Researcher: The target is Neurotoxin 8-related gene product 1/2/3 from Androctonus mauritanicus mauritanicus: GVRDAYIADNKNCIFTCYRDSYCKTECIKNGAETGYCIWIGEYGNACWCIKLPNKVPIKVPGKCN

The starting antibody Fv, with heavy (HC) and light (LC) chains each numbered sequentially, is: VH: QVQLVQSGAEVKKPGASVKVSCKASGYDIKYRRINWMRQAPGQGLEWMGWIVGSPYIITYADKFQGRVTFTLDTSISTAYMELSRLRSDDTAVYYCARNLGGSDDDYVIDIWGQGTLVTVSS VL: DVVMTQSPLSLPVTLGQPASISCRSSQSLVDGGGYTLLHWYLQKPGQSPQLLIYEVSNRASGVPDRFSGSGSGTDFTLKISRVEAEDVGVYYCMQQLGPRATFGQGTKLEIK

In silico complex, binder last:
């Protein structure tokens, strides 16, 4: 399955961004349909991936280690 | 081909509300920011805010905070802008636009609706 | 909010001559990644606005090379090297630093 989500690494760290193109590239590399850079109040500017495969880690509440 | 088609012109009395629609075709409206702008007769462009469906986020310009509401109905690919407590100085052409500004890739497709004239007269 | 100030507001130009439009912002338009989020739009008579220049100096697709943008920080300039009849309209600078945008007042370019 897939879902839309803020992509994260294995340490629960978002992909900080300044441009939509960066996020599109990173999201597609990880099997998403596309992605873009958007502000989320709690996390700042982060990559949001569209239809990201369930096996790829996503940001959950909590600290980035 | 991407298009944004807006609802027709409206005439309103002061104190009323207006709801302008913006129907998208050629892409999934959920996944792109829709901006709203207006332009009073003989005046410049004024940004009113934007909405995106995924993640669901709305940003309003300070001037319109409390009077404007943006909504999406993704089942019919349509964005709406509702402006309440209308005054004569709200008379303007209202535009929706999918993207604003530019970037370093093909996401810089700046697509605007045709505009909707809203006239507020007593 | 970031205030965008254009000058001149009215710009009559002889066909074939250069034109220059200034835009000044109330604060730096450079984001944390070093990008300068200043854009130029042209609204031709009776039309919706269209993107002309993005991020200070990049021409949008289909924009002739007689249009160029420059500037840094808070001061920006749009230049047209030789004005043609199809260049008539109102030019707007716009900033998009962060989630909010603002437009300049517009510069009406006319052939005199």
């Amino acid at each position: 399955g897939v879902r839309d989500a803020y992509i994260a690494d294995n340490k629960n760290c978002i992909f900080t961004c300044y441009r939509d193109s960066y996020c599109k590239t990173e999201c597609i590399k990880n099997g998403a349909e596309t992605g873009y850079c958007i502000w989320i109040g709690e996390y700042g500017n982060a990559c949001w991936c569209i239809k990201l495969p369930n096996k790829v880690p996503i940001k959950v509440p909590g600290k980035c280690n | 081909q991407v298009q944004l088609v807006q609802s027709g012109a409206e005439v309103k009395k002061p104190g009323a509300s207006v709801k302008v629609s913006c129907k998208a075709s050629g892409y999934d409206i959920k996944y792109r920011r829709i901006n709203w702008m207006r332009q009073a007769p003989g005046q410049g462009l004024e940004w009113m805010g934007w909405i995106v469906g995924s993640p669901y986020i709305i940003t309003y310009a300070d001037k319109f905070q409390g009077r404007v509401t943006f909504t999406l109905d993704t089942s019919i690919s349509t964005a709406y802008m509702e402006l309440s407590r209308l005054r004569s100085d709200d008379t303007a052409v209202y535009y929706c636009a999918r993207n604003l500004g530019g970037s370093d890739d093909d996401y810089v497709i700046d697509i605007w609706g045709q505009g909707t004239l809203v006239t507020v007269s007593s | 909010d970031v205030v965008m100030t254009q000058s001149p507001l009215s710009l009559p130009v002889t066909l074939g001559q250069p034109a220059s439009i200034s835009c000044r912002s109330s604060q730096s338009l450079v984001d944390g990644g070093g990008y300068t989020l200043l854009h130029w739009y042209l609204q031709k008579p009776g039309q919706s606005p269209q993107l002309l220049i993005y991020e200070v100096s990049n021409r949008a697709s289909g924009v002739p090379d007689r249009f160029s943008g420059s500037g840094s920080g808070t001061d920006f300039t749009l230049k047209i090297s030789r004005v043609e009849a199809e260049d008539v309209g109102v030019y707007y600078c716009m900033q998009q630093l962060g989630p909010r945008a603002t437009f300049g007042q517009g510069t009406k370019l006319e052939i005199k």

Modeller: All structures and binding changes here are predictions, not measurements.

Researcher: LC Y35 rests against target R19, while HC G101 has no lasting contact. Is binding lost with HC G101Q and LC Y35W?

Modeller: No, a slight gain is predicted, making this variant the reference for comparison. LC W35 covers both target Y18 and R19, while HC Q101 stays unengaged. The broader ring may help, though the substitutions came together.

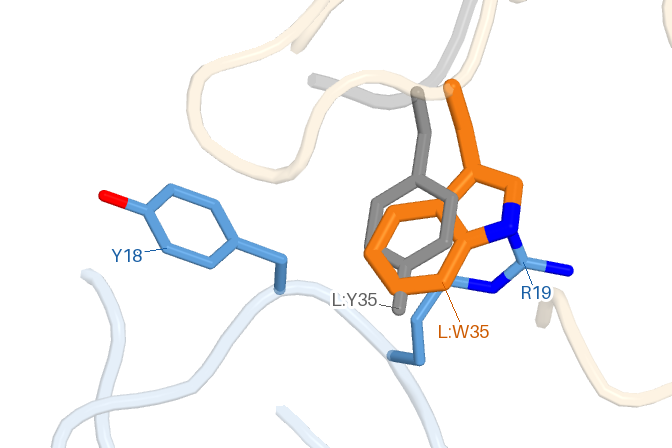
LC Y35W beside target Y18 and R19, with the old side chain gray, the new orange and target residues blue. Only one of the repeated predictions is pictured each time, with dashes for its possible hydrogen bonds; the text follows the consensus of the predictions, so the two can differ.

Researcher: HC Y31, in CDR-H1, touches target I50. How does HC Y31F affect the bound state?

Modeller: Its modelled stability is essentially unaltered, so the reference stays. Phenylalanine keeps target I50 and adds Y36, suggesting the hydroxyl is dispensable.

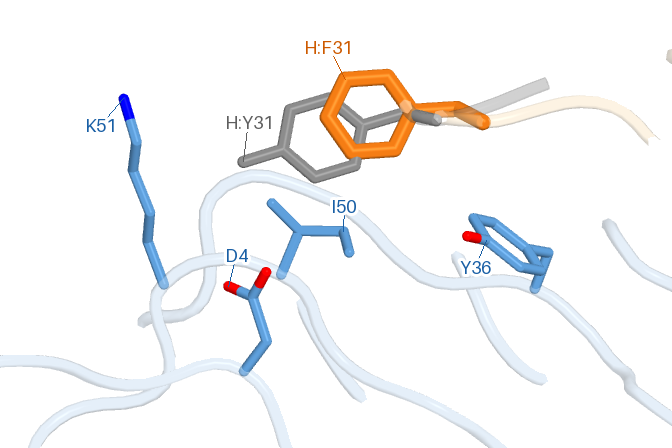
HC Y31F with target D4, Y36, I50 and K51.

Researcher: HC R33 hydrogen-bonds to target C37's backbone, and HC I57 touches target I38 and I40. LC E55 pairs with target R19, and LC P99 meets target W39. Does HC R33K/I57Y with LC E55W/P99V enhance affinity?

Modeller: No, predicted affinity is probably diminished, and the reference stands. The pose shifts, HC Y57 meets target W39 and I40, and both the backbone bond and the salt bridge disappear. Those losses may matter, but no single substitution can be blamed.

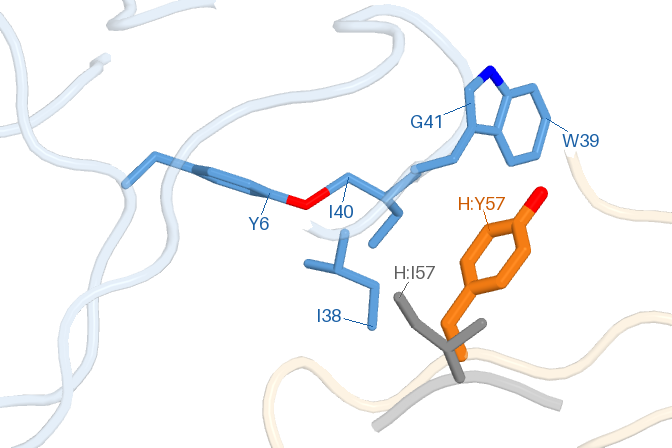
HC I57Y with target I38, W39 and I40.

Researcher: HC D106 sits against the like-charged target D20. Does HC R33M/D106H with LC W35V/E55Q, which also changes partners of target C37, Y18 and R19, weaken or strengthen association?

Modeller: Neither, by prediction, so the reference stays. HC H106 hydrogen-bonds to target D20, but LC V35 loses target Y18, and the backbone bond and salt bridge go. Relieved repulsion may offset those losses.

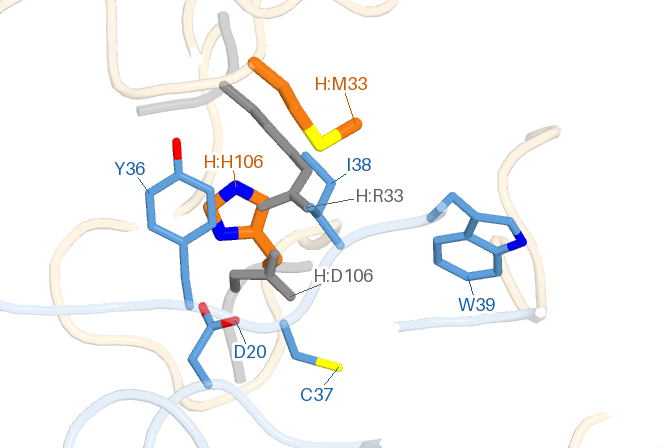
HC R33M/D106H with target D20, Y36, C37 and I38.

Researcher: LC W35, in CDR-L1, spans target Y18 and R19. Tell me if LC W35F compromises binding.

Modeller: Yes, predicted binding slips slightly, so tryptophan stays. Phenylalanine reaches only target R19, suggesting a modest benefit from the larger ring.

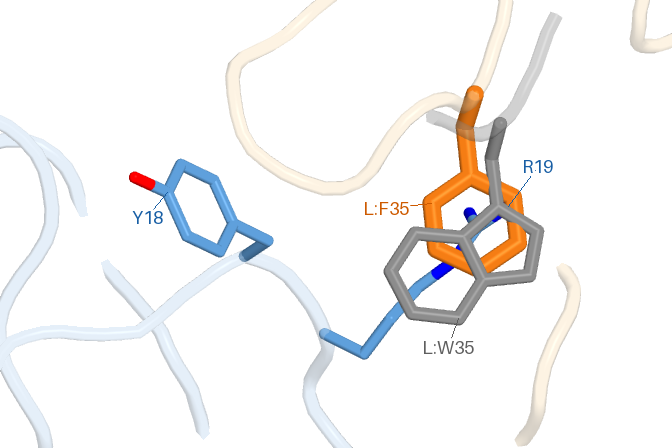
LC W35F with target Y18 and R19.

Researcher: HC K30 grazes target D4 and Y36, and LC G32 grazes target Y18. Is binding lost with HC K30N/R33Y and LC G32V/W35D, which also replace partners of target C37 and R19?

Modeller: Yes, predicted binding declines sharply, and the variant is dropped. No reliable pose emerges, so contacts cannot explain why.

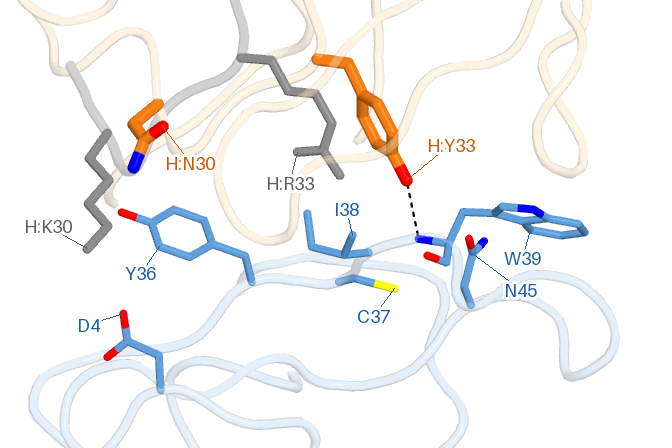
HC K30N/R33Y with target D4, Y36, C37 and I38.

Researcher: HC Y107, in CDR-H3, has no consistent partner. How would you characterise the impact of HC Y107M?

Modeller: The computed bound state is about as stable, leaving the reference in place. Methionine only brushes target D20 and C37, and a new salt bridge from HC D104 to target K24 brings no evident net gain.

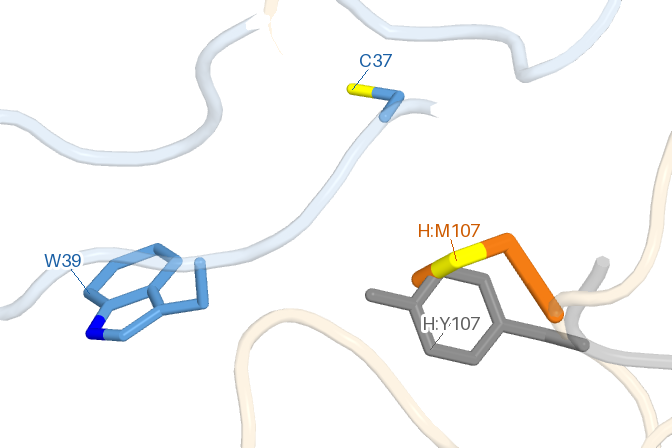
HC Y107M with target C37 and W39.

Researcher: HC S54, in CDR-H2, hydrogen-bonds to target D4 and W48, and through its backbone to target Y36 and W48. Does HC S54Y enhance affinity over the reference?

Modeller: No, predicted affinity is greatly diminished, so serine stays. The pose is too uncertain to read, but a bulky ring plausibly cannot fit where the small serine makes its bonds.

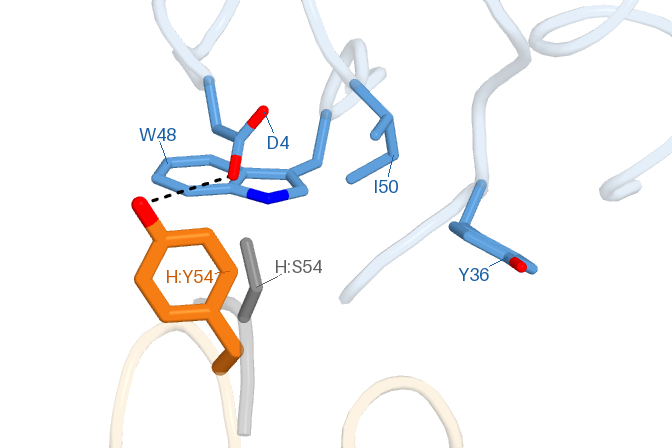
HC S54Y with target D4, Y36, W48 and I50.

Researcher: Nearby HC V52 scarcely reaches target Y36. Does HC V52I weaken or strengthen association?

Modeller: It strengthens the modelled association and becomes the reference. Isoleucine lies against target Y36 and I38, its extra carbon probably filling a hydrophobic gap.

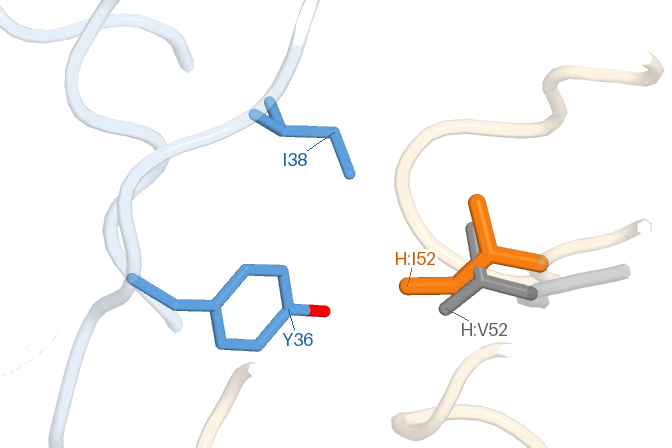
HC V52I with target Y36 and I38.

Researcher: HC R32 and D105 lack steady partners, LC E55 pairs with target R19, and LC P99 touches target W39. Tell me if HC R32F/D105M with LC E55D/P99W compromises binding.

Modeller: It doesn't; predicted binding improves slightly, and all four enter the reference. LC W99 spans target W39 and I40, and LC D55 keeps the salt bridge. HC M105 grazes target R19, while HC F32 stays unengaged. Wider hydrophobic coverage may contribute, but no substitution is isolated.

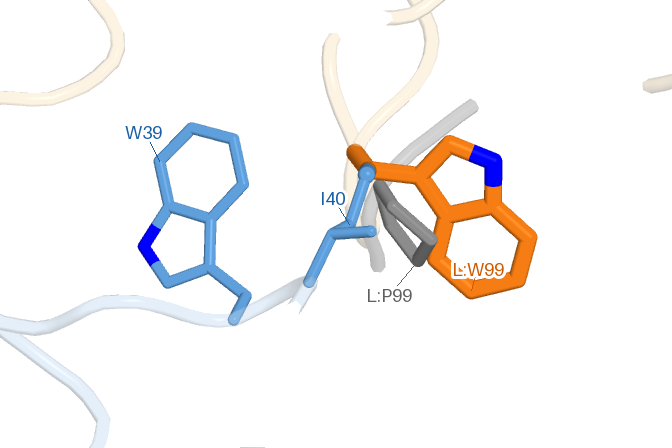
LC P99W with target W39 and I40.

Researcher: HC I52 now rests on target Y36, and HC Q101 brushes target D20 and Y36. Is binding lost with HC I52V/Q101G?

Modeller: Yes, computed binding declines steeply, so the reference holds. Valine only skims target Y36 and I38, glycine skims target D20, and HC G102 loses its backbone bond to that aspartate. Looser packing fits the earlier isoleucine gain, though glycine may also unsettle CDR-H3.

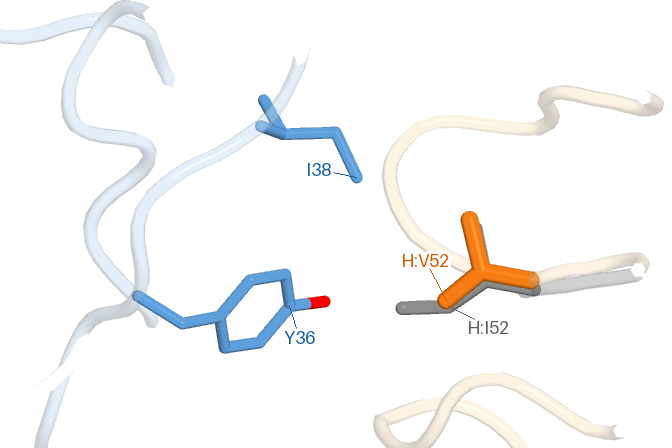
HC I52V with target Y36 and I38.

Researcher: How does HC Q101Y alone, at that light contact with target D20 and Y36, affect the bound state?

Modeller: It is predicted to be destabilised, so glutamine stays. Tyrosine merely grazes target K24, HC G102 loses its bond to target D20, and HC D106 its salt bridge to target R19. Glutamine may help by positioning its neighbours.

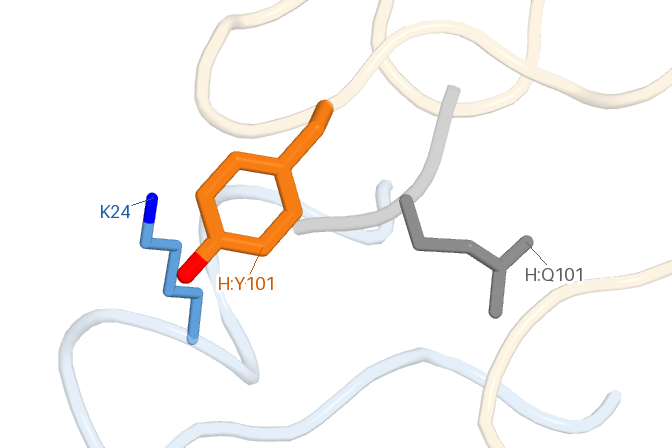
HC Q101Y with target K24, the old binder laid onto the new pose.

Researcher: HC Y107 now touches target R19 and W39, hydrogen-bonding to the latter and to target Y18's backbone. Does HC Y107G enhance affinity?

Modeller: No, expected affinity is comparable, and the reference stays. Glycine only brushes target D20, but HC W50 picks up target W39, and HC D106 adds bonds to target R19 and S21, perhaps compensating.

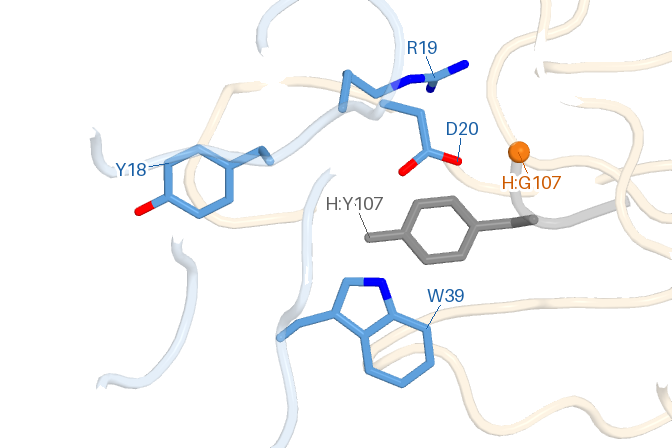
HC Y107G with target Y18, R19, D20 and W39.

Researcher: LC D31, in CDR-L1, lightly touches target Y18 and R19. Does LC D31N weaken or strengthen association?

Modeller: It strengthens the predicted association and joins the reference. Asparagine hydrogen-bonds to target Y18's backbone, probably because its amide can donate a hydrogen bond, which aspartate cannot.

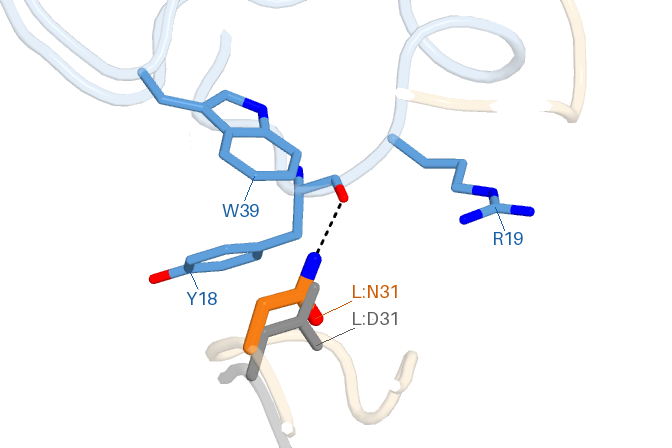
LC D31N with target Y18, R19 and W39.

Researcher: Which design is best overall?

Modeller: That variant, with far better predicted binding than the start. It carries HC R32F/V52I/G101Q/D105M and LC D31N/Y35W/E55D/P99W: VH: QVQLVQSGAEVKKPGASVKVSCKASGYDIKYFRINWMRQAPGQGLEWMGWIIGSPYIITYADKFQGRVTFTLDTSISTAYMELSRLRSDDTAVYYCARNLQGSDMDYVIDIWGQGTLVTVSS VL: DVVMTQSPLSLPVTLGQPASISCRSSQSLVNGGGWTLLHWYLQKPGQSPQLLIYDVSNRASGVPDRFSGSGSGTDFTLKISRVEAEDVGVYYCMQQLGWRATFGQGTKLEIK

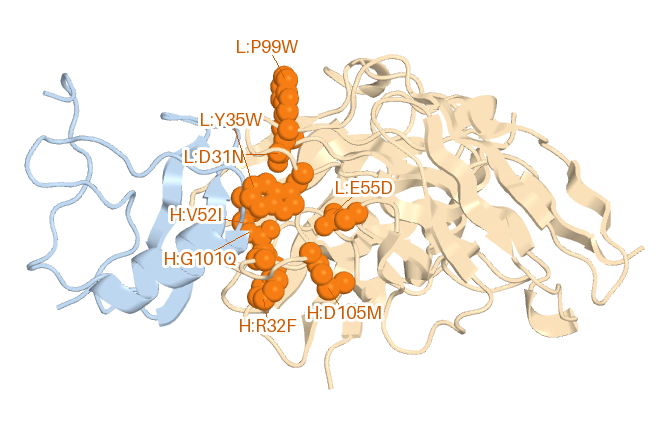
The final complex, target pale blue and binder pale orange, with side chains that differ from the start as orange spheres.

Researcher: What does this target want from a binder?

Modeller: The predictions favour hydrophobic packing across target Y36, I38 and I40, supplied by HC I52, P55 and I57 and LC W99, with a small, polar HC S54 bonding to target D4 and W48. Around target Y18 and R19, they favour an amide at LC 31 and, modestly, tryptophan at LC 35. Acidic LC D55 and HC D104 and D106 surround target R19, while glutamine at HC 101 appears to support CDR-H3.

HC 31 tolerates phenylalanine, and HC 107 tolerates losing its ring. The predictions argue against tyrosine at HC 54 or 101, and against shrinking HC 52 and 101 together.